Target, a type II toxin-antitoxin system VapC family toxin from Nocardia: MSFLLDTNIVSELRKSEDRRDRNVDRWARDLSPSDTYLSVITLLELRAGIENKRRCDPAQARALDHWLNDGVLPTYAGRVLDIDQRVAEIAARLHVPHRRPAHDALIAATATAYGLTLATRNAADFRPMGITFVNPWEEN

Starting nanobody, numbered sequentially rather than by an antibody scheme: QVQLQESGGGLVQPGGSLRLSCAASGTIDGFWSAGWYRQAPGKERELVASIFVFAPAKYAESVEGRFTISRDNVKNTLYLQMNSLKPEDTAMYYCRDESSNSWGQGTQVTVSS

Predicted starting complex, target first:
Amino acid sequence: MSFLLDTNIVSELRKSEDRRDRNVDRWARDLSPSDTYLSVITLLELRAGIENKRRCDPAQARALDHWLNDGVLPTYAGRVLDIDQRVAEIAARLHVPHRRPAHDALIAATATAYGLTLATRNAADFRPMGITFVNPWEEN
Amino acid sequence: QVQLQESGGGLVQPGGSLRLSCAASGTIDGFWSAGWYRQAPGKERELVASIFVFAPAKYAESVEGRFTISRDNVKNTLYLQMNSLKPEDTAMYYCRDESSNSWGQGTQVTVSS
């Protein structure tokens, strides 16, 4: 089973073992690296968060830069999924009949286009979009 | 299947350094959750250092500050840099990939004058 990891999953998996949610920890230990993907939207959200942190805590922002550039991105070389025409057309359909938050629609469309299960803490936001998802904070 | 092969062990004087390598082959595409373990004669196998996804590396207290775990997912290799070696570090060292629950055959590290 292959997963698209939402931003909240990536952020949780950065935490040390004693600070990480035990259900998320258990869930992630059974994964293989090649079974996980990121959306370019997740990369956008991570970068934006770091830039916002830089305004008030430059030392922490530099630490997060190293984590993202030297840890996350090399792990996902070739597995950060772009928003192409197919993804964009799927996302457009998700806005009918009800407009959706733009990033969520693009993430859901990416998961749909690539046949991936979305891993997210925010299952309620994605449930109306009719995609396959899991919330690792919840037990099965 | 995942197959793991350690190398880099040997004899070294106290205060010396070694770098262990664990080469992975088979269906593995990088290390996700992995670690180095060691077993001295007559003792239980113990965790030395581990990596988990994006988290900071975890170390046994007895080696913290002296050992560094790292990985190169292009080469599918896990490393253990061992500095300031002590006779107490003498053991058979094993790498483990947790996702596949695979172990290597081990490499002997012996620290003596």

All structures and binding outcomes here are predictions, with no experimental measurement behind them.

## Step 1: V53L, A55V

In the binder's CDR2, V53 lay against target L13, and A55 made a backbone-to-backbone hydrogen bond with it. When V53L and A55V were modeled, the complex was greatly destabilized. No reliable pose emerged, so crowding around L13 by the larger side chains was only a possible explanation.

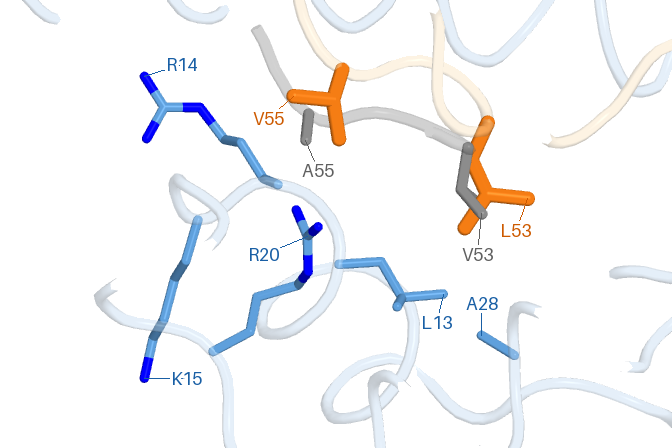
A55V and V53L near target L13, R14 and R20, with old side chains gray, new ones orange and target residues blue. These views use one predicted model apiece and draw its polar contacts as dashes; a bond that most other predictions lack is treated as absent in the text.

## Step 2: F54Q, E98W

Binder F54 nestled among target V10, L13, R14, W67, V72 and Y76, its backbone hydrogen-bonded to W67. In CDR3, E98 formed a salt bridge with target R29. With F54Q and E98W, predicted binding fell sharply. The variant could not be placed with confidence. A polar amide in a greasy pocket or the loss of the charge pair could have been responsible.

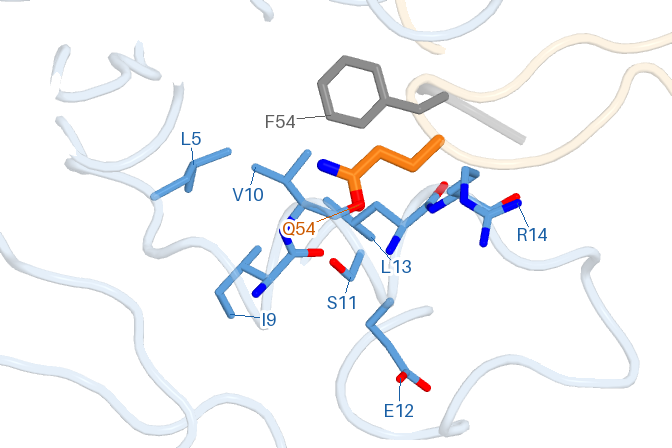
F54Q, overlaid on the earlier pose, near target V10, L13 and R14.

## Step 3: A57P, S99K

A57 in CDR2 had no consistent target contact, while S99 in CDR3 hydrogen-bonded to the backbone of target L31. The A57P and S99K variant was predicted to be better able to bind, and became the running best.

K99 lay along target D30 and L31, hydrogen-bonding to the D30 backbone and to S32, and binder F52 picked up target D25. P57 stayed off the target. Lysine's reach may have helped, as may proline's stiffening of the loop.

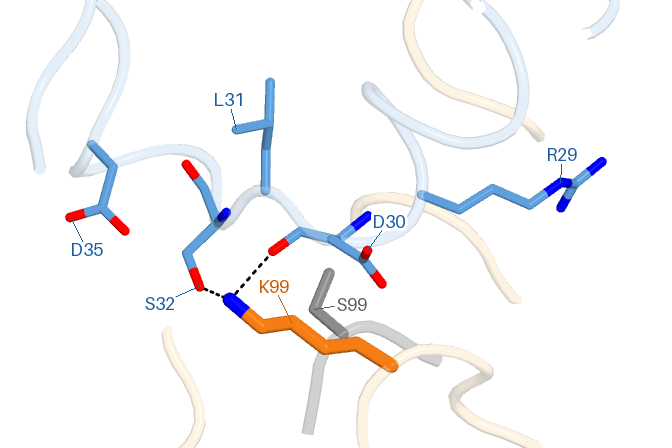
S99K beside target D30, L31 and S32.

## Step 4: A55V, E98Y

Binder A55 had bonded to the backbone of target L13, and E98 had paired with target R29. Modeling A55V with E98Y destabilized the complex severely and left no trustworthy pose. Both positions had now featured in repeated large losses, but neither had been changed alone.

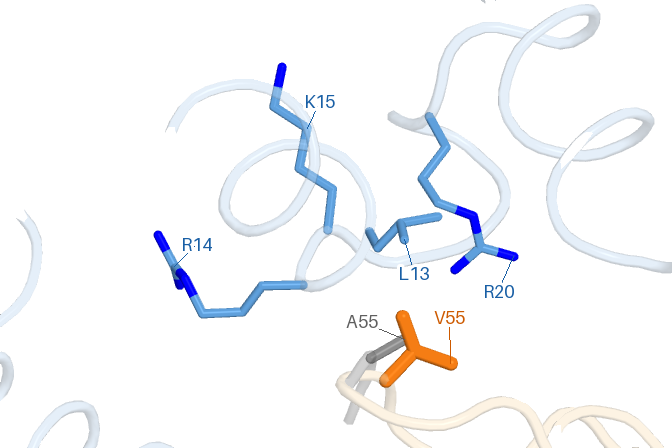
A55V near target L13, R14 and K15.

## Step 5: D29S, F54L

D29 in CDR1 hydrogen-bonded to target S34, and F54 occupied the hydrophobic pocket. With D29S and F54L, predicted binding stayed about level, and the running best was retained.

The pose shifted, leaving S29 grazing target H66 and D70. L54 lost W67 but still met V10, L13, V72 and Y76, suggesting that the pocket did not require an aromatic ring.

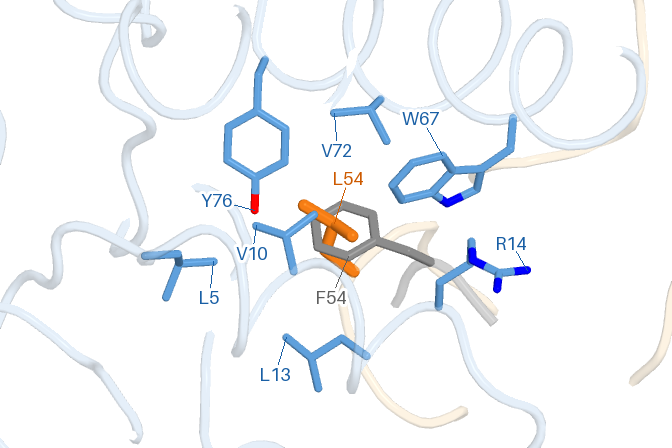
F54L among target V10, L13, V72 and Y76.

## Step 6: W32Y, F52W

W32 in CDR1 covered target L31, S32 and P33 and hydrogen-bonded to the A28 backbone. Binder F52 rested on target L13, R20, D25 and R29. The W32Y and F52W variant was expected to be far less able to bind. Without a dependable pose, there were no contacts to show which aromatic exchange mattered.

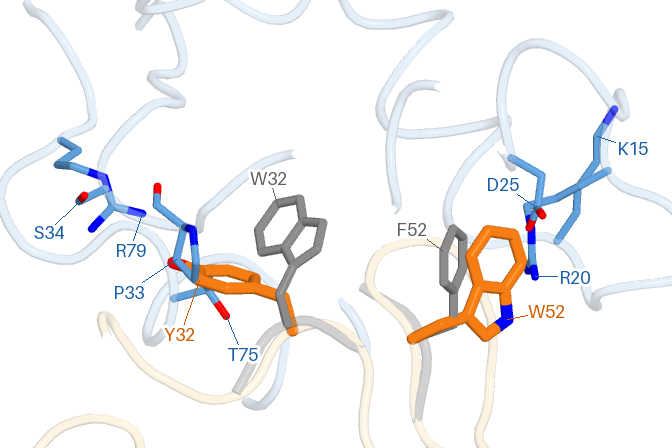
W32Y and F52W, overlaid on the earlier pose, near target R20, D25, P33 and S34.

## Step 7: F52K, E98W

Binder F52 sat against target L13, R20, D25 and R29, with E98 also engaging R29. When F52K and E98W were modeled, the complex was strongly destabilized, and no convincing pose was found. Adding a positive charge and removing a negative one plausibly suited these arginines poorly.

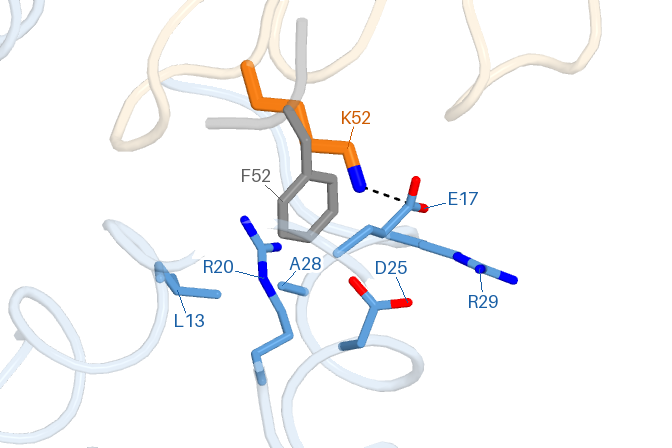
F52K near target L13, R20 and R29.

## Step 8: F54L, A55S

Binder F54 filled the pocket, and A55 held the backbone of target L13. With F54L and A55S, predicted binding went down.

L54 kept most pocket contacts but lost W67, and S55 made no lasting contact. Binder F52 left target L13 and D25, and binder S33 lost its hydrogen bond to target R29. Since F54L had been tolerated in step 5, serine was the likelier cause, though the accompanying substitutions differed.

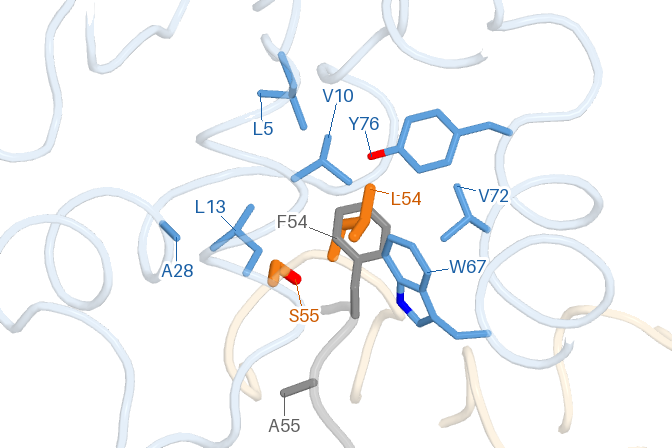
F54L and A55S near target V10, L13 and W67.

## Step 9: G30D, F52W

G30 in CDR1 only brushed target P33, while F52 lay on L13, R20, D25 and R29. The G30D and F52W variant was predicted to be less able to bind.

Binder D30 found no stable partner, and W52 met target L13, R20 and A28. Binder V53 and framework R71 gained target T75, but V53 lost L13, F54 lost V10 and W32 lost its bond to A28. The loops seemed to have slid out of their best fit.

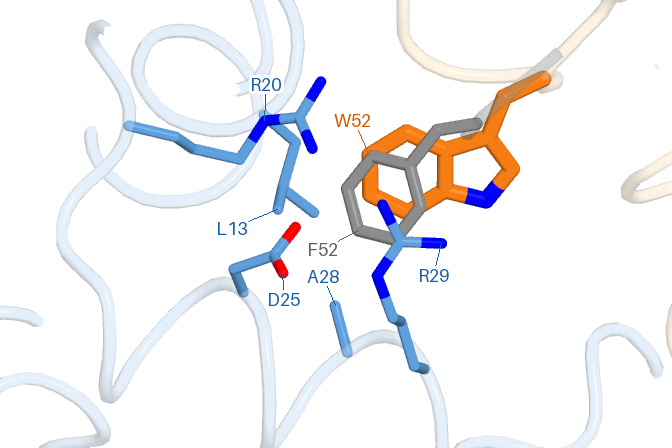
F52W beside target L13, R20 and A28.

## Step 10: S33N, F52W, V53W, F54L

S33 in CDR1 hydrogen-bonded to target R29. Binder F52, V53 and F54 all touched target L13, the only contact for V53. When S33N, F52W, V53W and F54L were modeled together, the complex was stabilized, giving a new running best.

W53 spread across target L13, A28, P33 and T36 and hydrogen-bonded to Y76. W52 covered L13, R20 and A28, while L54 added T75 and kept the backbone bond to W67. N33 hardly reached R29, and binder K58 lost its salt bridge to target E17. Broader burial by W53 may have outweighed such losses, although no substitution was isolated.

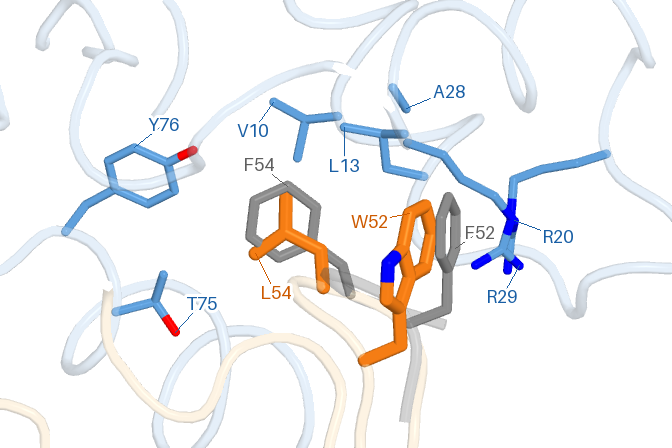
F54L and F52W near target V10, L13, R20 and Y76.

## Step 11: W32Y, W52Q, W53Y, P56W

Binder W32 engaged target P33, S34 and T75, W52 and W53 shared L13 and A28, and P56 touched R14. With W32Y, W52Q, W53Y and P56W, predicted binding declined.

Q52 only skimmed the target. Y53 lay on L13, R20 and A28 and bonded to the R29 backbone, Y32 bonded to T36 and Y76, and W56 met A63 and W67. These new contacts apparently could not replace the broad tryptophan surfaces.

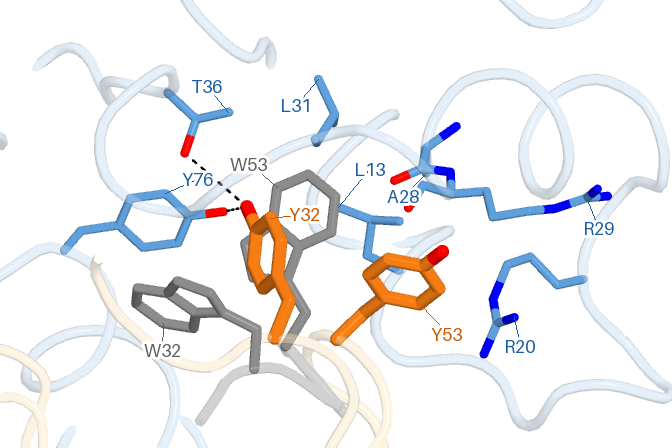
W53Y and W32Y near target L13, A28, T36 and Y76.

## Step 12: L54D, P56Y

Binder L54 sat among target V10, L13, V72, T75 and Y76, and P56 against R14. The L54D and P56Y variant was expected to be much less able to bind.

D54 hydrogen-bonded to target W67 but left V10, L13 and Y76, while Y56 bonded to the A63 backbone. The bonds from binder W53 to Y76 and A55 to L13 disappeared. A carboxylate is costly to bury, which probably made it unsuitable for this pocket.

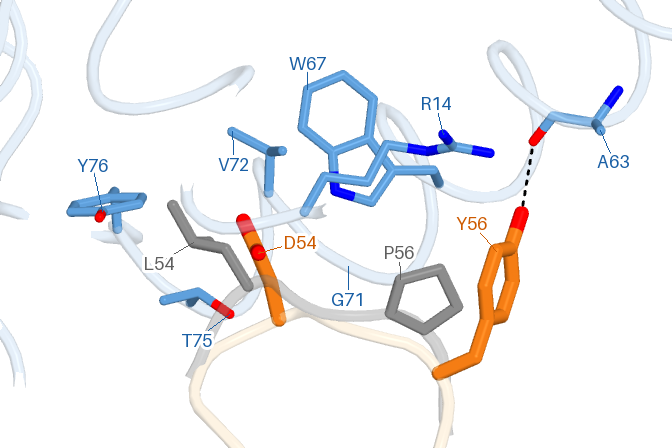
L54D and P56Y near target A63, W67 and V72.

## Step 13: N33K, L54M, A55I, K99R

Binder N33 grazed target R29, L54 filled the pocket, and A55 and K99 bonded to the backbones of target L13 and L31, respectively. Modeling N33K, L54M, A55I and K99R greatly destabilized the complex.

M54 preserved leucine's contacts, but K33 made none consistently, I55 and R99 lost the backbone bonds, and W52 left L13. The damage therefore seemed to lie outside the pocket.

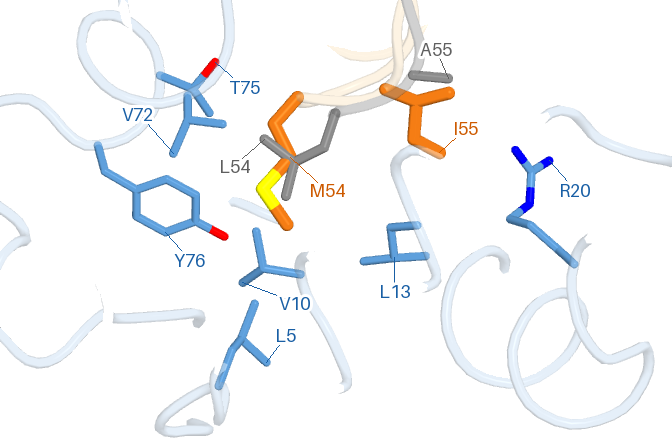
L54M and A55I near target V10, L13 and R20.

## Step 14: D29E, L54I

Binder D29 hydrogen-bonded to target S32 and S34, and L54 occupied the pocket. With D29E and L54I, predicted binding was essentially unchanged, and the running best stood.

I54 reproduced leucine's contacts, while E29 only brushed the serines. Binder A55 and K99 lost their backbone bonds, but W52 gained target R29 and W53 gained L5. The added packing may have compensated.

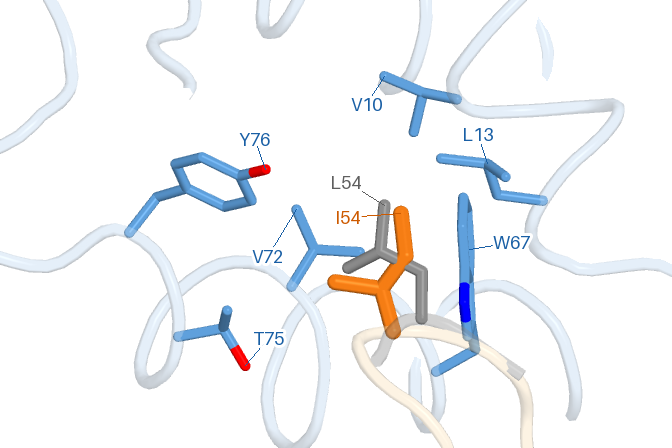
L54I among target V10, L13, V72 and Y76.

## Step 15: D29Q, L54V

Binder D29 bonded to target S32 and S34, while L54 reached as far as V10 in the pocket. The D29Q and L54V variant was predicted to be far less able to bind.

Q29 kept the bond to S32, V54 no longer reached V10, and W53 lost its bond to Y76. Valine may have underfilled the pocket, though these modest changes did not fully explain so large a drop.

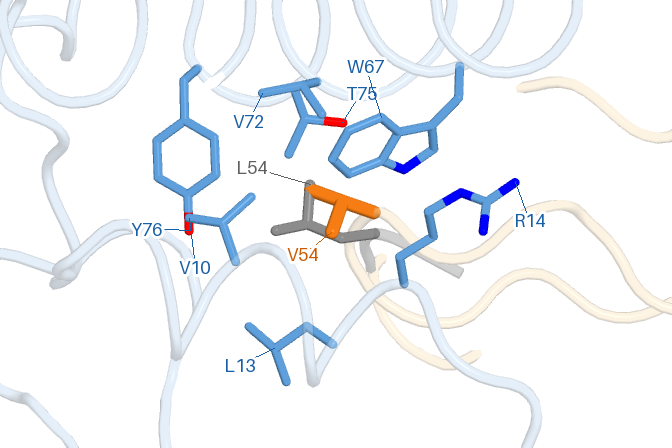
L54V near target V10, L13 and Y76.

## Step 16: W32Q, A55P

Binder W32 lay on target P33 and T75 and bonded to S34, while A55 bonded to L13. When W32Q and A55P were modeled, the complex was severely destabilized.

Q32 touched P33 and bonded to the target's L31 backbone, which K99 released. P55 still touched L13, but proline has no backbone NH to donate. L54 lost T75 and Y76, suggesting a distorted CDR2.

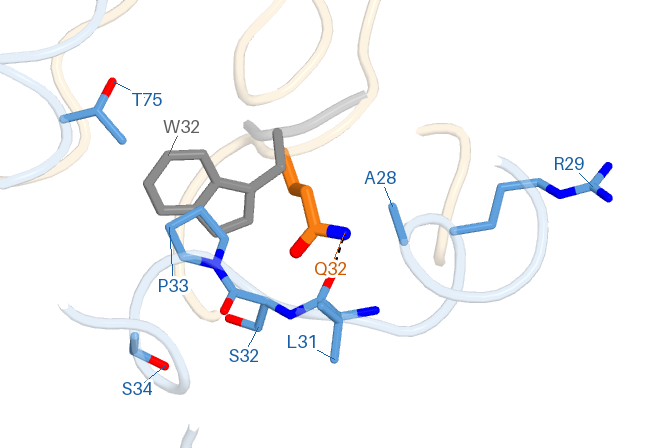
W32Q near target L31, P33 and T75.

## Step 17: A55E, N101D

Binder A55 held target L13 through its backbone, and N101 in CDR3 had no regular contact. With A55E and N101D, predicted binding went up, and this became the running best.

E55 kept the backbone bond, lay against target S16 and formed a salt bridge with R20, while W52 gained R29. D101 remained off the target. The new charge pair was the likeliest reason, though an indirect effect of D101 could not be excluded.

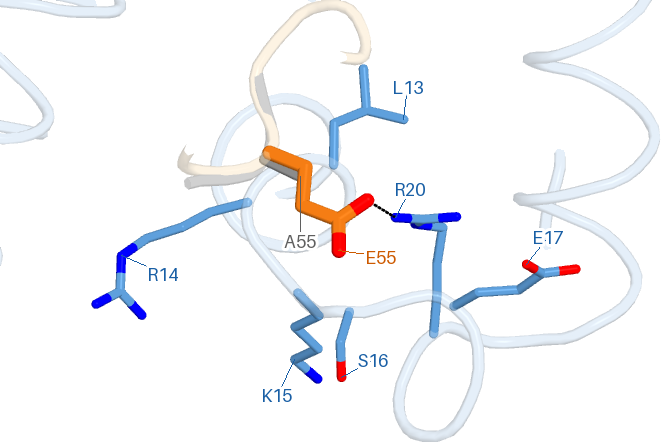
A55E beside target L13, S16 and R20.

## Step 18: W32Y, E55L

Binder W32 engaged target P33, S34 and T75, and E55 engaged L13, S16 and R20. The W32Y and E55L variant was expected to be much less able to bind.

Y32 stayed on the same patch and hydrogen-bonded to target R79. L55 touched only R14, and W52 lost A28 and R29. Forfeiting both the salt bridge and the backbone bond probably contributed.

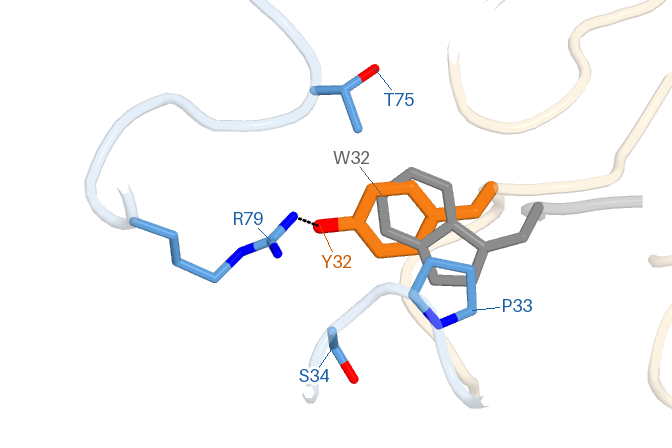
W32Y near target P33, S34, T75 and R79.

## What the predictions favor

The best design came from step 17 and carried S33N, F52W, V53W, F54L, A55E, A57P, S99K and N101D: QVQLQESGGGLVQPGGSLRLSCAASGTIDGFWNAGWYRQAPGKERELVASIWWLEPPKYAESVEGRFTISRDNVKNTLYLQMNSLKPEDTAMYYCRDEKSDSWGQGTQVTVSS

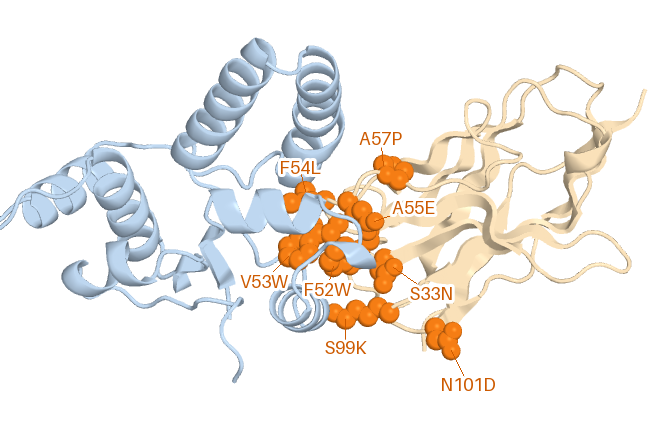
The final complex, with the target pale blue, the binder pale orange and side chains that differ from the start as orange spheres.

This design had a confidently modeled interface and was predicted to bind far better than the start. CDR2 carried most of that interface around target L13. Binder W32 on target P33, S34 and T75, D29 on S32, P56 on R14 and W67, and framework R71 on T75 supported it.

The predictions favor an aromatic at binder position 52, against target L13, R20, A28 and R29, although tryptophan there appeared in an improvement only alongside W53. At 53 they favor tryptophan, spanning L13 to P33 and bonding to Y76. Position 54 suits a sizeable hydrophobe such as leucine, isoleucine or phenylalanine in the pocket lined by V10, L13, V72 and Y76. At 55 they favor glutamate, which reaches R20 while keeping the backbone bond to L13.

They argue against polar residues at 52, polar or undersized ones at 54, and bulky hydrophobes, serine or proline at 55. Replacing binder W32, or putting an aromatic at 98, also always accompanied weaker predicted binding. Every substitution was made in combination, so these preferences remain inferences.